Antibody Fv design against Corynebacterium mycoredoxin 1

Mycoredoxin 1 is a small Corynebacterium redox protein that works with the thiol mycothiol. The site is a largely helical surface rich in lysine and arginine, bordered by a strand and a short loop. All structures and binding effects described here are predicted by computation, not measured in a laboratory.

Target sequence: MSDPVTIYMTDWCPFCKKLISNLDRTETPYTLINVDEDTEAATWVESVNEGNRVVPTVRYSDGTHATNPPAGDVRGKHAELSA

Starting Fv, heavy and light variable domains: VH: QVQLQESGAELMKPGASVKLSCKTSGYTFTDYFMEWLKQRPGHGLEWVGEIDPDDGETKYNEKFKGRATFTADTSSNMAYMQLSSLTTEDSAIYYCARRSLENFGDLDYWGQGTSVTVSS VL: DIVMTQSPSSLSVSAGEKVTLSCKSSQSLYFSAFNVYTLAWYQQKPGQAPKLLIYGASTRASGVPDRFTGSGSGTDFTLTISSVQAEDLAVYYCQNYHKGTYTFGAGTKLELK

Numbering runs sequentially along each chain and follows no antibody scheme. Binder residues are labelled heavy or light, and all others belong to the target. Each trial mutates the parent, meaning the best design so far, and is compared with it.

In the starting design, acidic residues of CDR-H2 pair with Lys18, Arg25 and Arg75. CDR-H1 lies against Lys18, Ser21 and Asn22, while CDR-H3 covers Pro14, Lys17, Lys18 and Ser21. CDR-L1 reaches the neighbouring patch around Met9 and Ile20.

The predicted binding call for heavy D52E, in CDR-H2, is a loss. Heavy Asp52 forms a salt bridge with Lys18 and a hydrogen bond to Asn22. Glutamate keeps the bridge but drops the hydrogen bond. The charge is the same, so the extra methylene probably carries the carboxylate out of the spot where it can serve both partners.

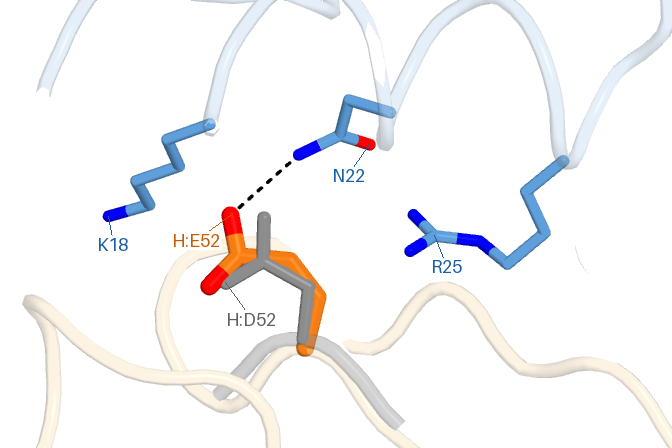
Heavy D52E beside Lys18, Asn22 and Arg25, with the old side chain in gray, the new one in orange and target residues in blue. Each close-up shows one of several predicted models, with close polar atoms joined by dashes; the text follows the consensus of the predictions, so the two can differ.

With heavy D54E, in the same loop, predicted affinity is about maintained. Heavy Asp54 only grazes Lys18, whereas the longer glutamate reaches it and forms a salt bridge. Lys18 already has an acidic partner in heavy Asp52, which may be why another adds little. The parent stays.

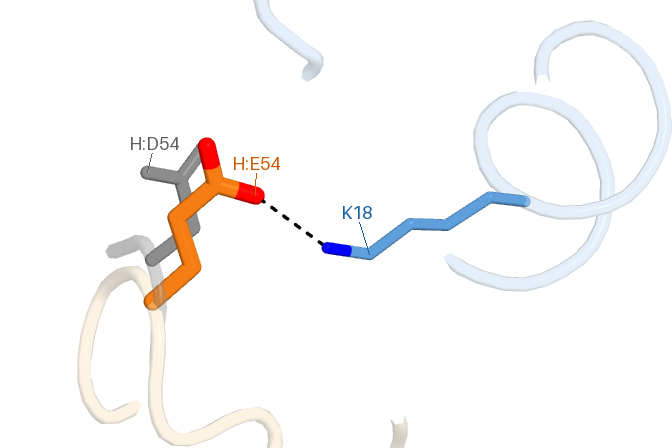
Heavy D54E with the target's Lys18.

The binder is altered by heavy T30K, in CDR-H1, and its modelled grip stays much as it was. Threonine and lysine both hydrogen-bond to Lys18 through the backbone, so the contact does not appear to depend on the side chain. The mutation is not kept.

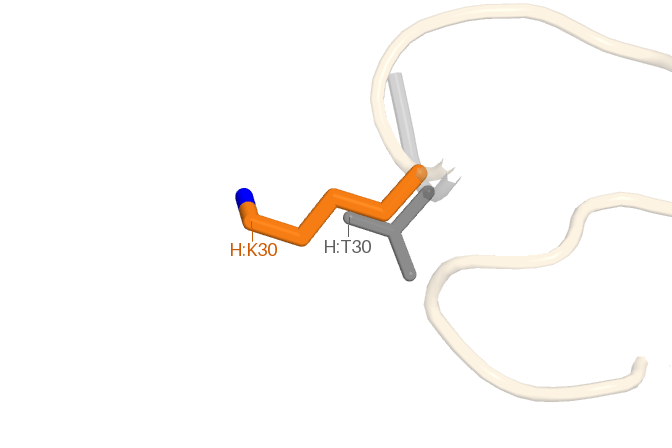
Heavy T30K, with no target residue near enough to be drawn.

For heavy D54H, the predicted call is a large loss. The glancing contact of aspartate with Lys18 gives way to no consistent target contact at all. So small a contact hardly explains the drop. Since glutamate is tolerated here, the negative charge may matter beside this basic surface, or the ring may fit the loop poorly.

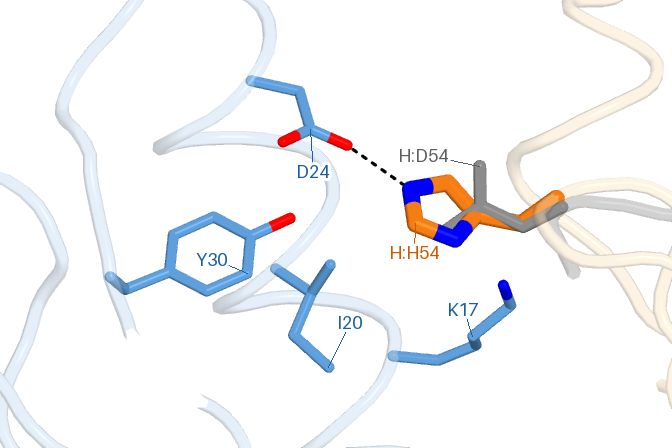
Heavy D54H, with the old binder laid onto the new pose and the target's Lys17, Ile20, Asp24 and Tyr30 drawn.

Heavy L101D mutates CDR-H3, and predicted affinity is greatly worsened. Heavy Leu101 rests against Pro14 and Lys18, while aspartate only brushes Lys17 and Lys18. The packing of heavy Phe33 on Lys18 and the salt bridge from heavy Asp52 also disappear. An acid might seem a natural match for lysines, but this position appears to need nonpolar bulk against the proline ring and the hydrocarbon stem of Lys18.

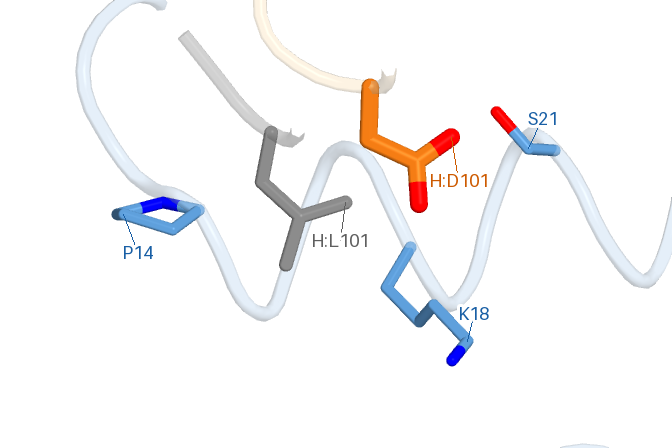
Heavy L101D with the target's Pro14, Lys18 and Ser21.

Heavy T30A leaves the modelled grip essentially unchanged. Alanine makes the same backbone hydrogen bond to Lys18 as threonine. With both a small side chain and a long charged one tolerated, the main chain seems to do the work here. The parent keeps its threonine.

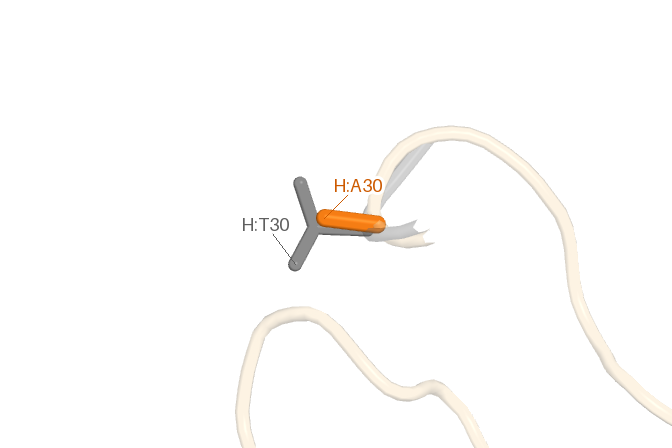
Heavy T30A, with no target residue close enough to appear.

The computed binding call for light G100S, in CDR-L3, is a gain. Glycine has no lasting contact with the target. Serine hydrogen-bonds to the backbone of Ser21 and sits against Arg25, so a small polar side chain seems to put unused space at the helix to work. This variant becomes the parent.

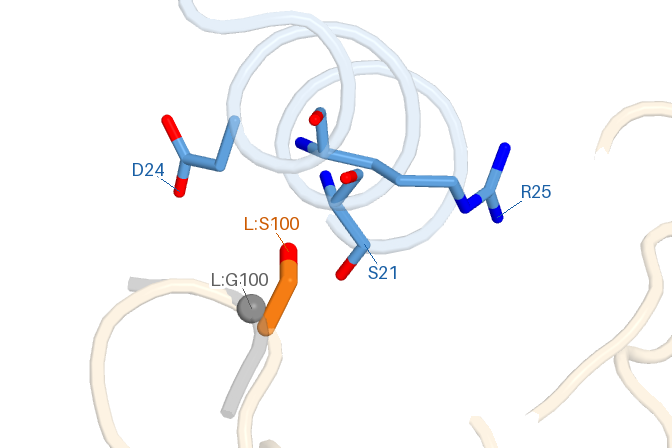
Light G100S with the target's Ser21, Asp24 and Arg25.

On making heavy L101I, predicted affinity falls sharply. Leucine's close fit against Pro14 and Lys18 is reduced to faint contact with Pro14, Lys17 and Lys18. Isoleucine has the same size and nonpolar character but branches nearer the backbone, which suggests that shape matters here as well as hydrophobicity.

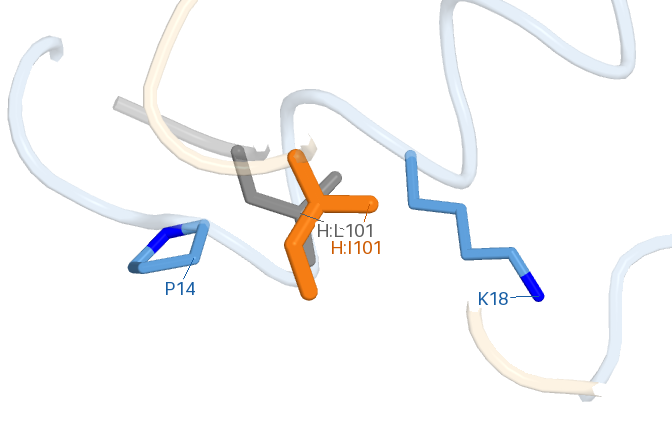
Heavy L101I with the target's Pro14 and Lys18.

Heavy F33Q alters CDR-H1, and the modelled grip is loosened. The ring of heavy Phe33 spreads across Lys18, Ser21 and Asn22. Glutamine offers only a hydrogen bond to Asn22, and light Ser100 loses its bond to the Ser21 backbone. The new polar contact apparently cannot replace a broad face laid against the helix.

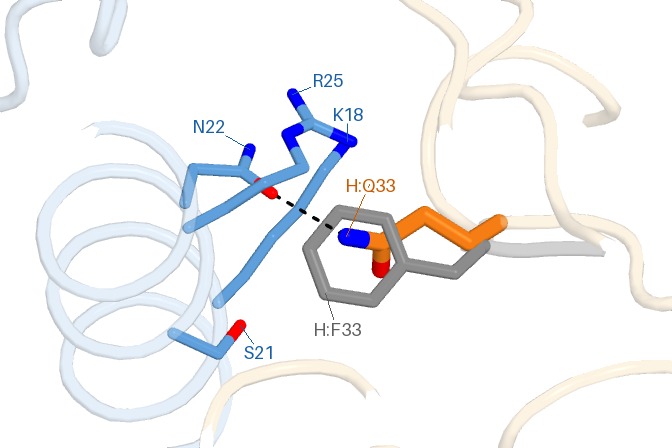
Heavy F33Q with the target's Lys18, Ser21, Asn22 and Arg25.

For heavy F104Y, in CDR-H3, the predicted call is a gain. Phenylalanine lies against Lys17. Tyrosine keeps that contact, extends it to Ser21, and hydrogen-bonds to both the side chain and backbone of that serine. Heavy Leu101 and heavy Asn103 gain backbone hydrogen bonds to Lys17, and light Phe34 now meets Cys16, although light Ser100 gives up its bond to Ser21. The added hydroxyl plausibly anchors the ring and helps the loop settle. The mutation joins light G100S in the new parent.

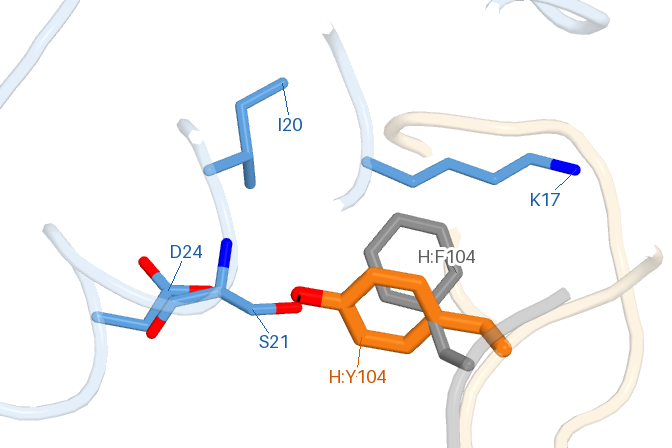
Heavy F104Y with the target's Lys17, Ile20, Ser21 and Asp24.

With heavy D52G, predicted affinity is worsened. Glycine loses the links to Lys18 and Asn22 and merely skims Arg25. Neighbours step in: heavy Asp54 pairs with Lys18, heavy Asp55 bonds to Asn22, and the backbone of heavy Asp31 bonds to Lys18. However, heavy Phe33 no longer rests on Lys18. Taken with the glutamate result, this suggests that a short acid at this exact position is hard to replace.

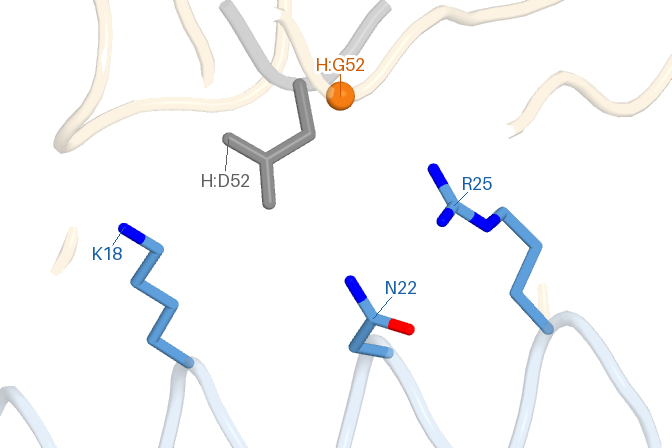
Heavy D52G with the target's Lys18, Asn22 and Arg25.

The binder is altered by heavy N103P, in CDR-H3, and its modelled grip is greatly loosened. In the parent, heavy Asn103 hydrogen-bonds to Lys17 through its backbone. The proline variant cannot be placed reliably on the target, so its contacts are unknown. Proline restricts the backbone and may be incompatible with the shape this loop needs.

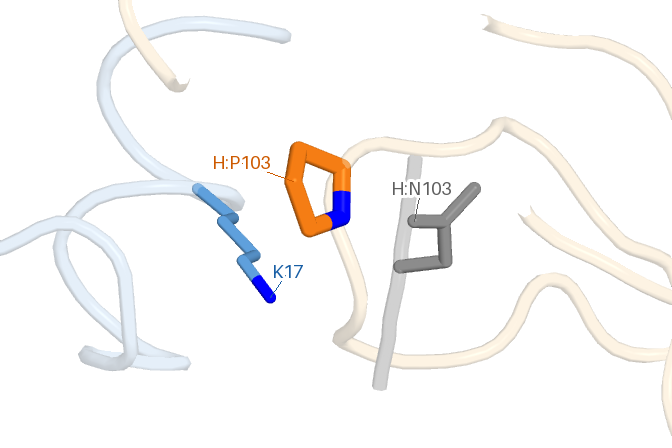
Heavy N103P, with the variant laid onto the earlier design's pose and the target's Lys17 drawn.

The predicted call for heavy L101V is a large loss. Valine still meets Pro14 but lacks leucine's packing on Lys18 and its backbone bond to Lys17, and heavy Phe33 comes away from Ser21. Valine is shorter than leucine and branches early like isoleucine, so it probably cannot fill the same space.

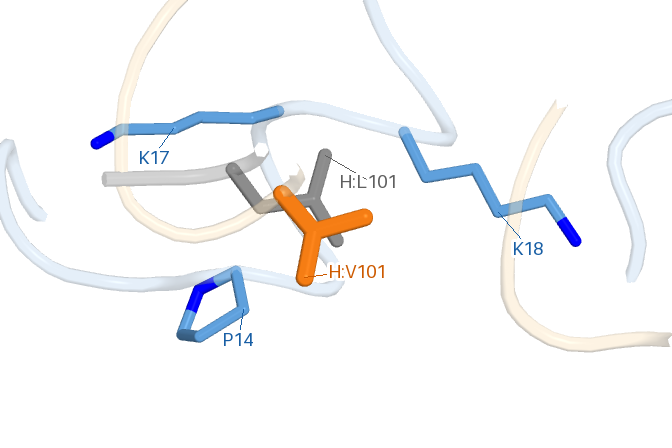
Heavy L101V with the target's Pro14, Lys17 and Lys18.

Heavy N103Y leaves predicted affinity much worse. The backbone hydrogen bond to Lys17 survives, but heavy Tyr104 no longer rests on Ser21. These contacts explain the size of the drop only in part. As with proline, the likely cause is a disturbed loop, with asparagine supporting a conformation that neither replacement preserves.

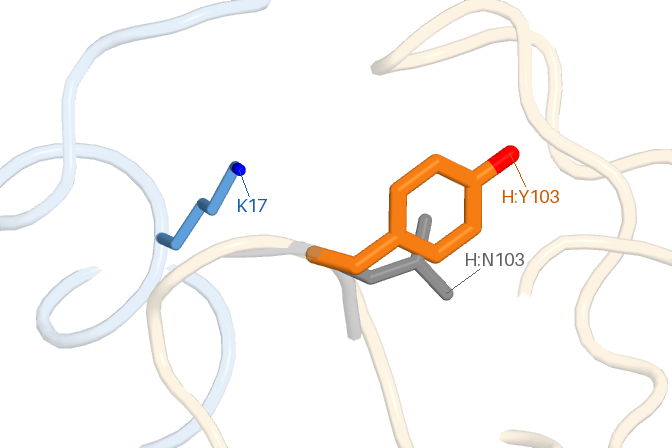
Heavy N103Y with the target's Lys17.

Heavy E50K reverses a charge in CDR-H2, and the modelled grip is much weakened. Glutamate forms a salt bridge with Arg25, whereas lysine simply lies against it, setting like charges side by side. Heavy Glu57 gains contact with Arg25 and heavy Asp31 a backbone bond to Lys18, while heavy Asn103 loses its bond to Lys17. Trading attraction for repulsion is the most likely cause.

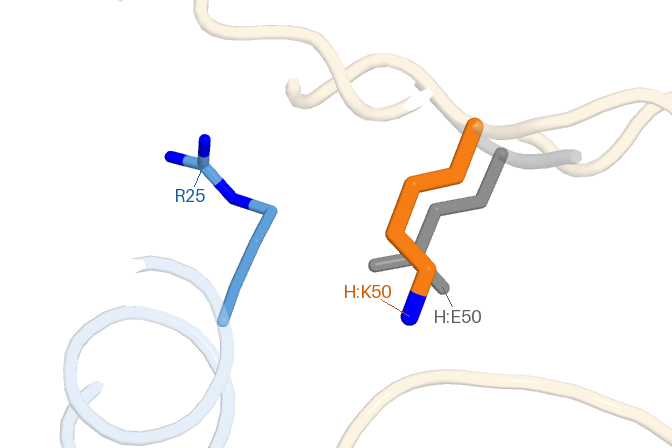
Heavy E50K with the target's Arg25.

For light F34L, in CDR-L1, the computed call is a large loss. Light Phe34 spans Met9, Asp11, Cys16, Lys17 and Ile20, but leucine reaches only Lys17 and Ile20. Heavy Asn103 also loses its bond to Lys17, and a new backbone bond from heavy Glu57 to Arg25 does not compensate. This patch seems to need the breadth of an aromatic ring.

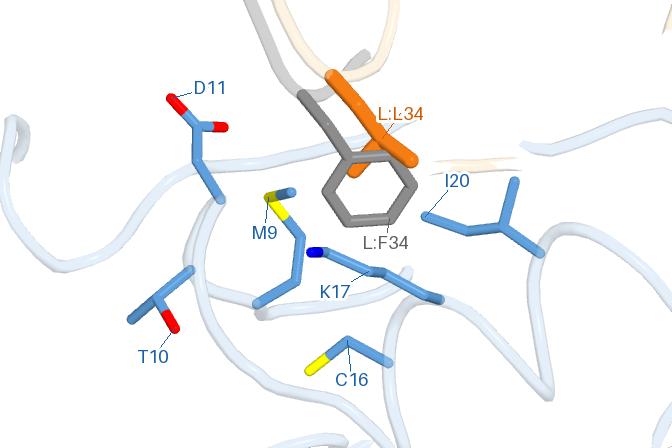
Light F34L with the target's Met9, Thr10, Asp11, Cys16, Lys17 and Ile20.

With heavy L101M, predicted affinity is worsened. Methionine keeps Pro14 and reaches Phe15, but gives up the packing on Lys18 and the backbone bond to Lys17. The penalty is milder than for aspartate, isoleucine or valine, perhaps because a flexible nonpolar chain can partly adapt. None of these replacements reproduces leucine's fit against both Pro14 and Lys18.

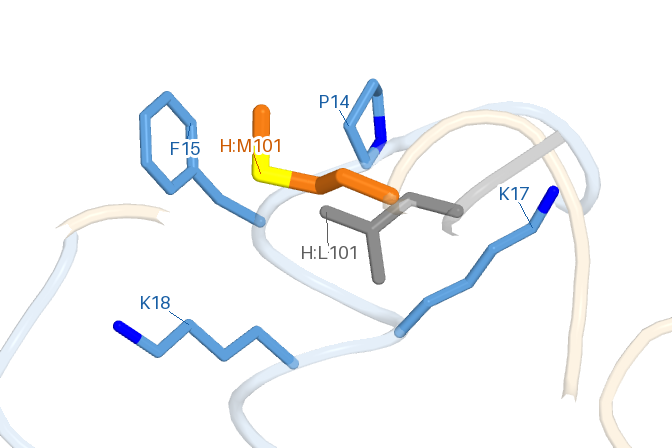
Heavy L101M with the target's Pro14, Phe15, Lys17 and Lys18.

The binder is altered by light Y102M, in CDR-L3, and its modelled grip is tightened. Neither tyrosine nor methionine makes a consistent contact with the target, so the contacts do not explain the gain. An indirect effect on loop packing or on the pairing of the heavy and light domains is possible. The mutation is carried forward.

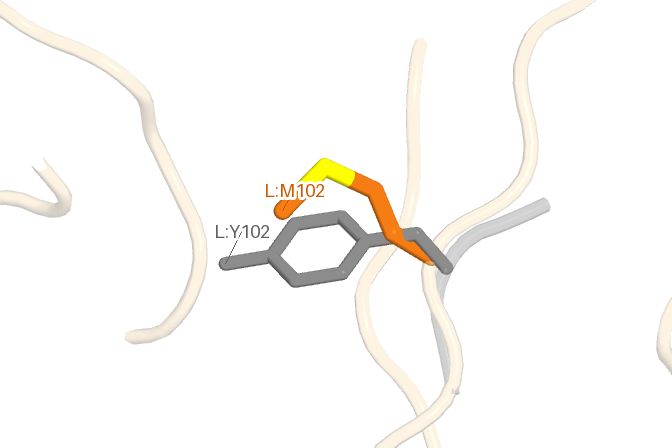
Light Y102M, with no target residue within drawing range.

The best design overall combines light G100S, heavy F104Y and light Y102M. It is predicted to bind far better than the starting design, and its interface is modelled with confidence. In this complex, light Ser100 sits against Arg25 and hydrogen-bonds to its backbone, and heavy Tyr104 rests on Lys17 and Ser21. The hydrogen bonds these binder residues first make to Ser21 are absent, so their packing is the more persistent feature.

Final sequence: VH: QVQLQESGAELMKPGASVKLSCKTSGYTFTDYFMEWLKQRPGHGLEWVGEIDPDDGETKYNEKFKGRATFTADTSSNMAYMQLSSLTTEDSAIYYCARRSLENYGDLDYWGQGTSVTVSS VL: DIVMTQSPSSLSVSAGEKVTLSCKSSQSLYFSAFNVYTLAWYQQKPGQAPKLLIYGASTRASGVPDRFTGSGSGTDFTLTISSVQAEDLAVYYCQNYHKSTMTFGAGTKLELK

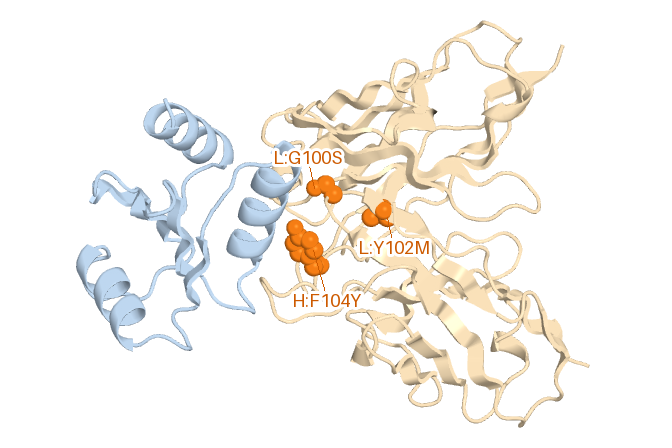
The whole final complex, with the target in pale blue, the binder in pale orange and side chains that differ from the start as orange spheres.

Against this target, the predictions favor closely fitted nonpolar and aromatic side chains along the helix, with acids facing its basic residues. The packing comes from leucine at heavy 101 against Pro14 and Lys18, phenylalanine at heavy 33 across Lys18, Ser21 and Asn22, tyrosine at heavy 104 on Lys17 and Ser21, and phenylalanine at light 34 over the Met9 and Ile20 patch. The charge pairs are glutamate at heavy 50 with Arg25 and aspartate at heavy 52 with Lys18. Heavy Asp55 with Arg75 and heavy Arg99 with Ser21 also persist, though neither is tested by mutation.

Around that core, the predictions favor either acid at heavy 54, asparagine at heavy 103, serine at light 100 and, for reasons that remain unclear, methionine at light 102. Heavy 30 tolerates quite different side chains. They count against a positive charge at heavy 50, histidine at heavy 54, proline or tyrosine at heavy 103, and loss of the rings at heavy 33 and light 34. Even conservative swaps are best avoided at heavy 52 and heavy 101, where length and branching appear to matter along with chemical class.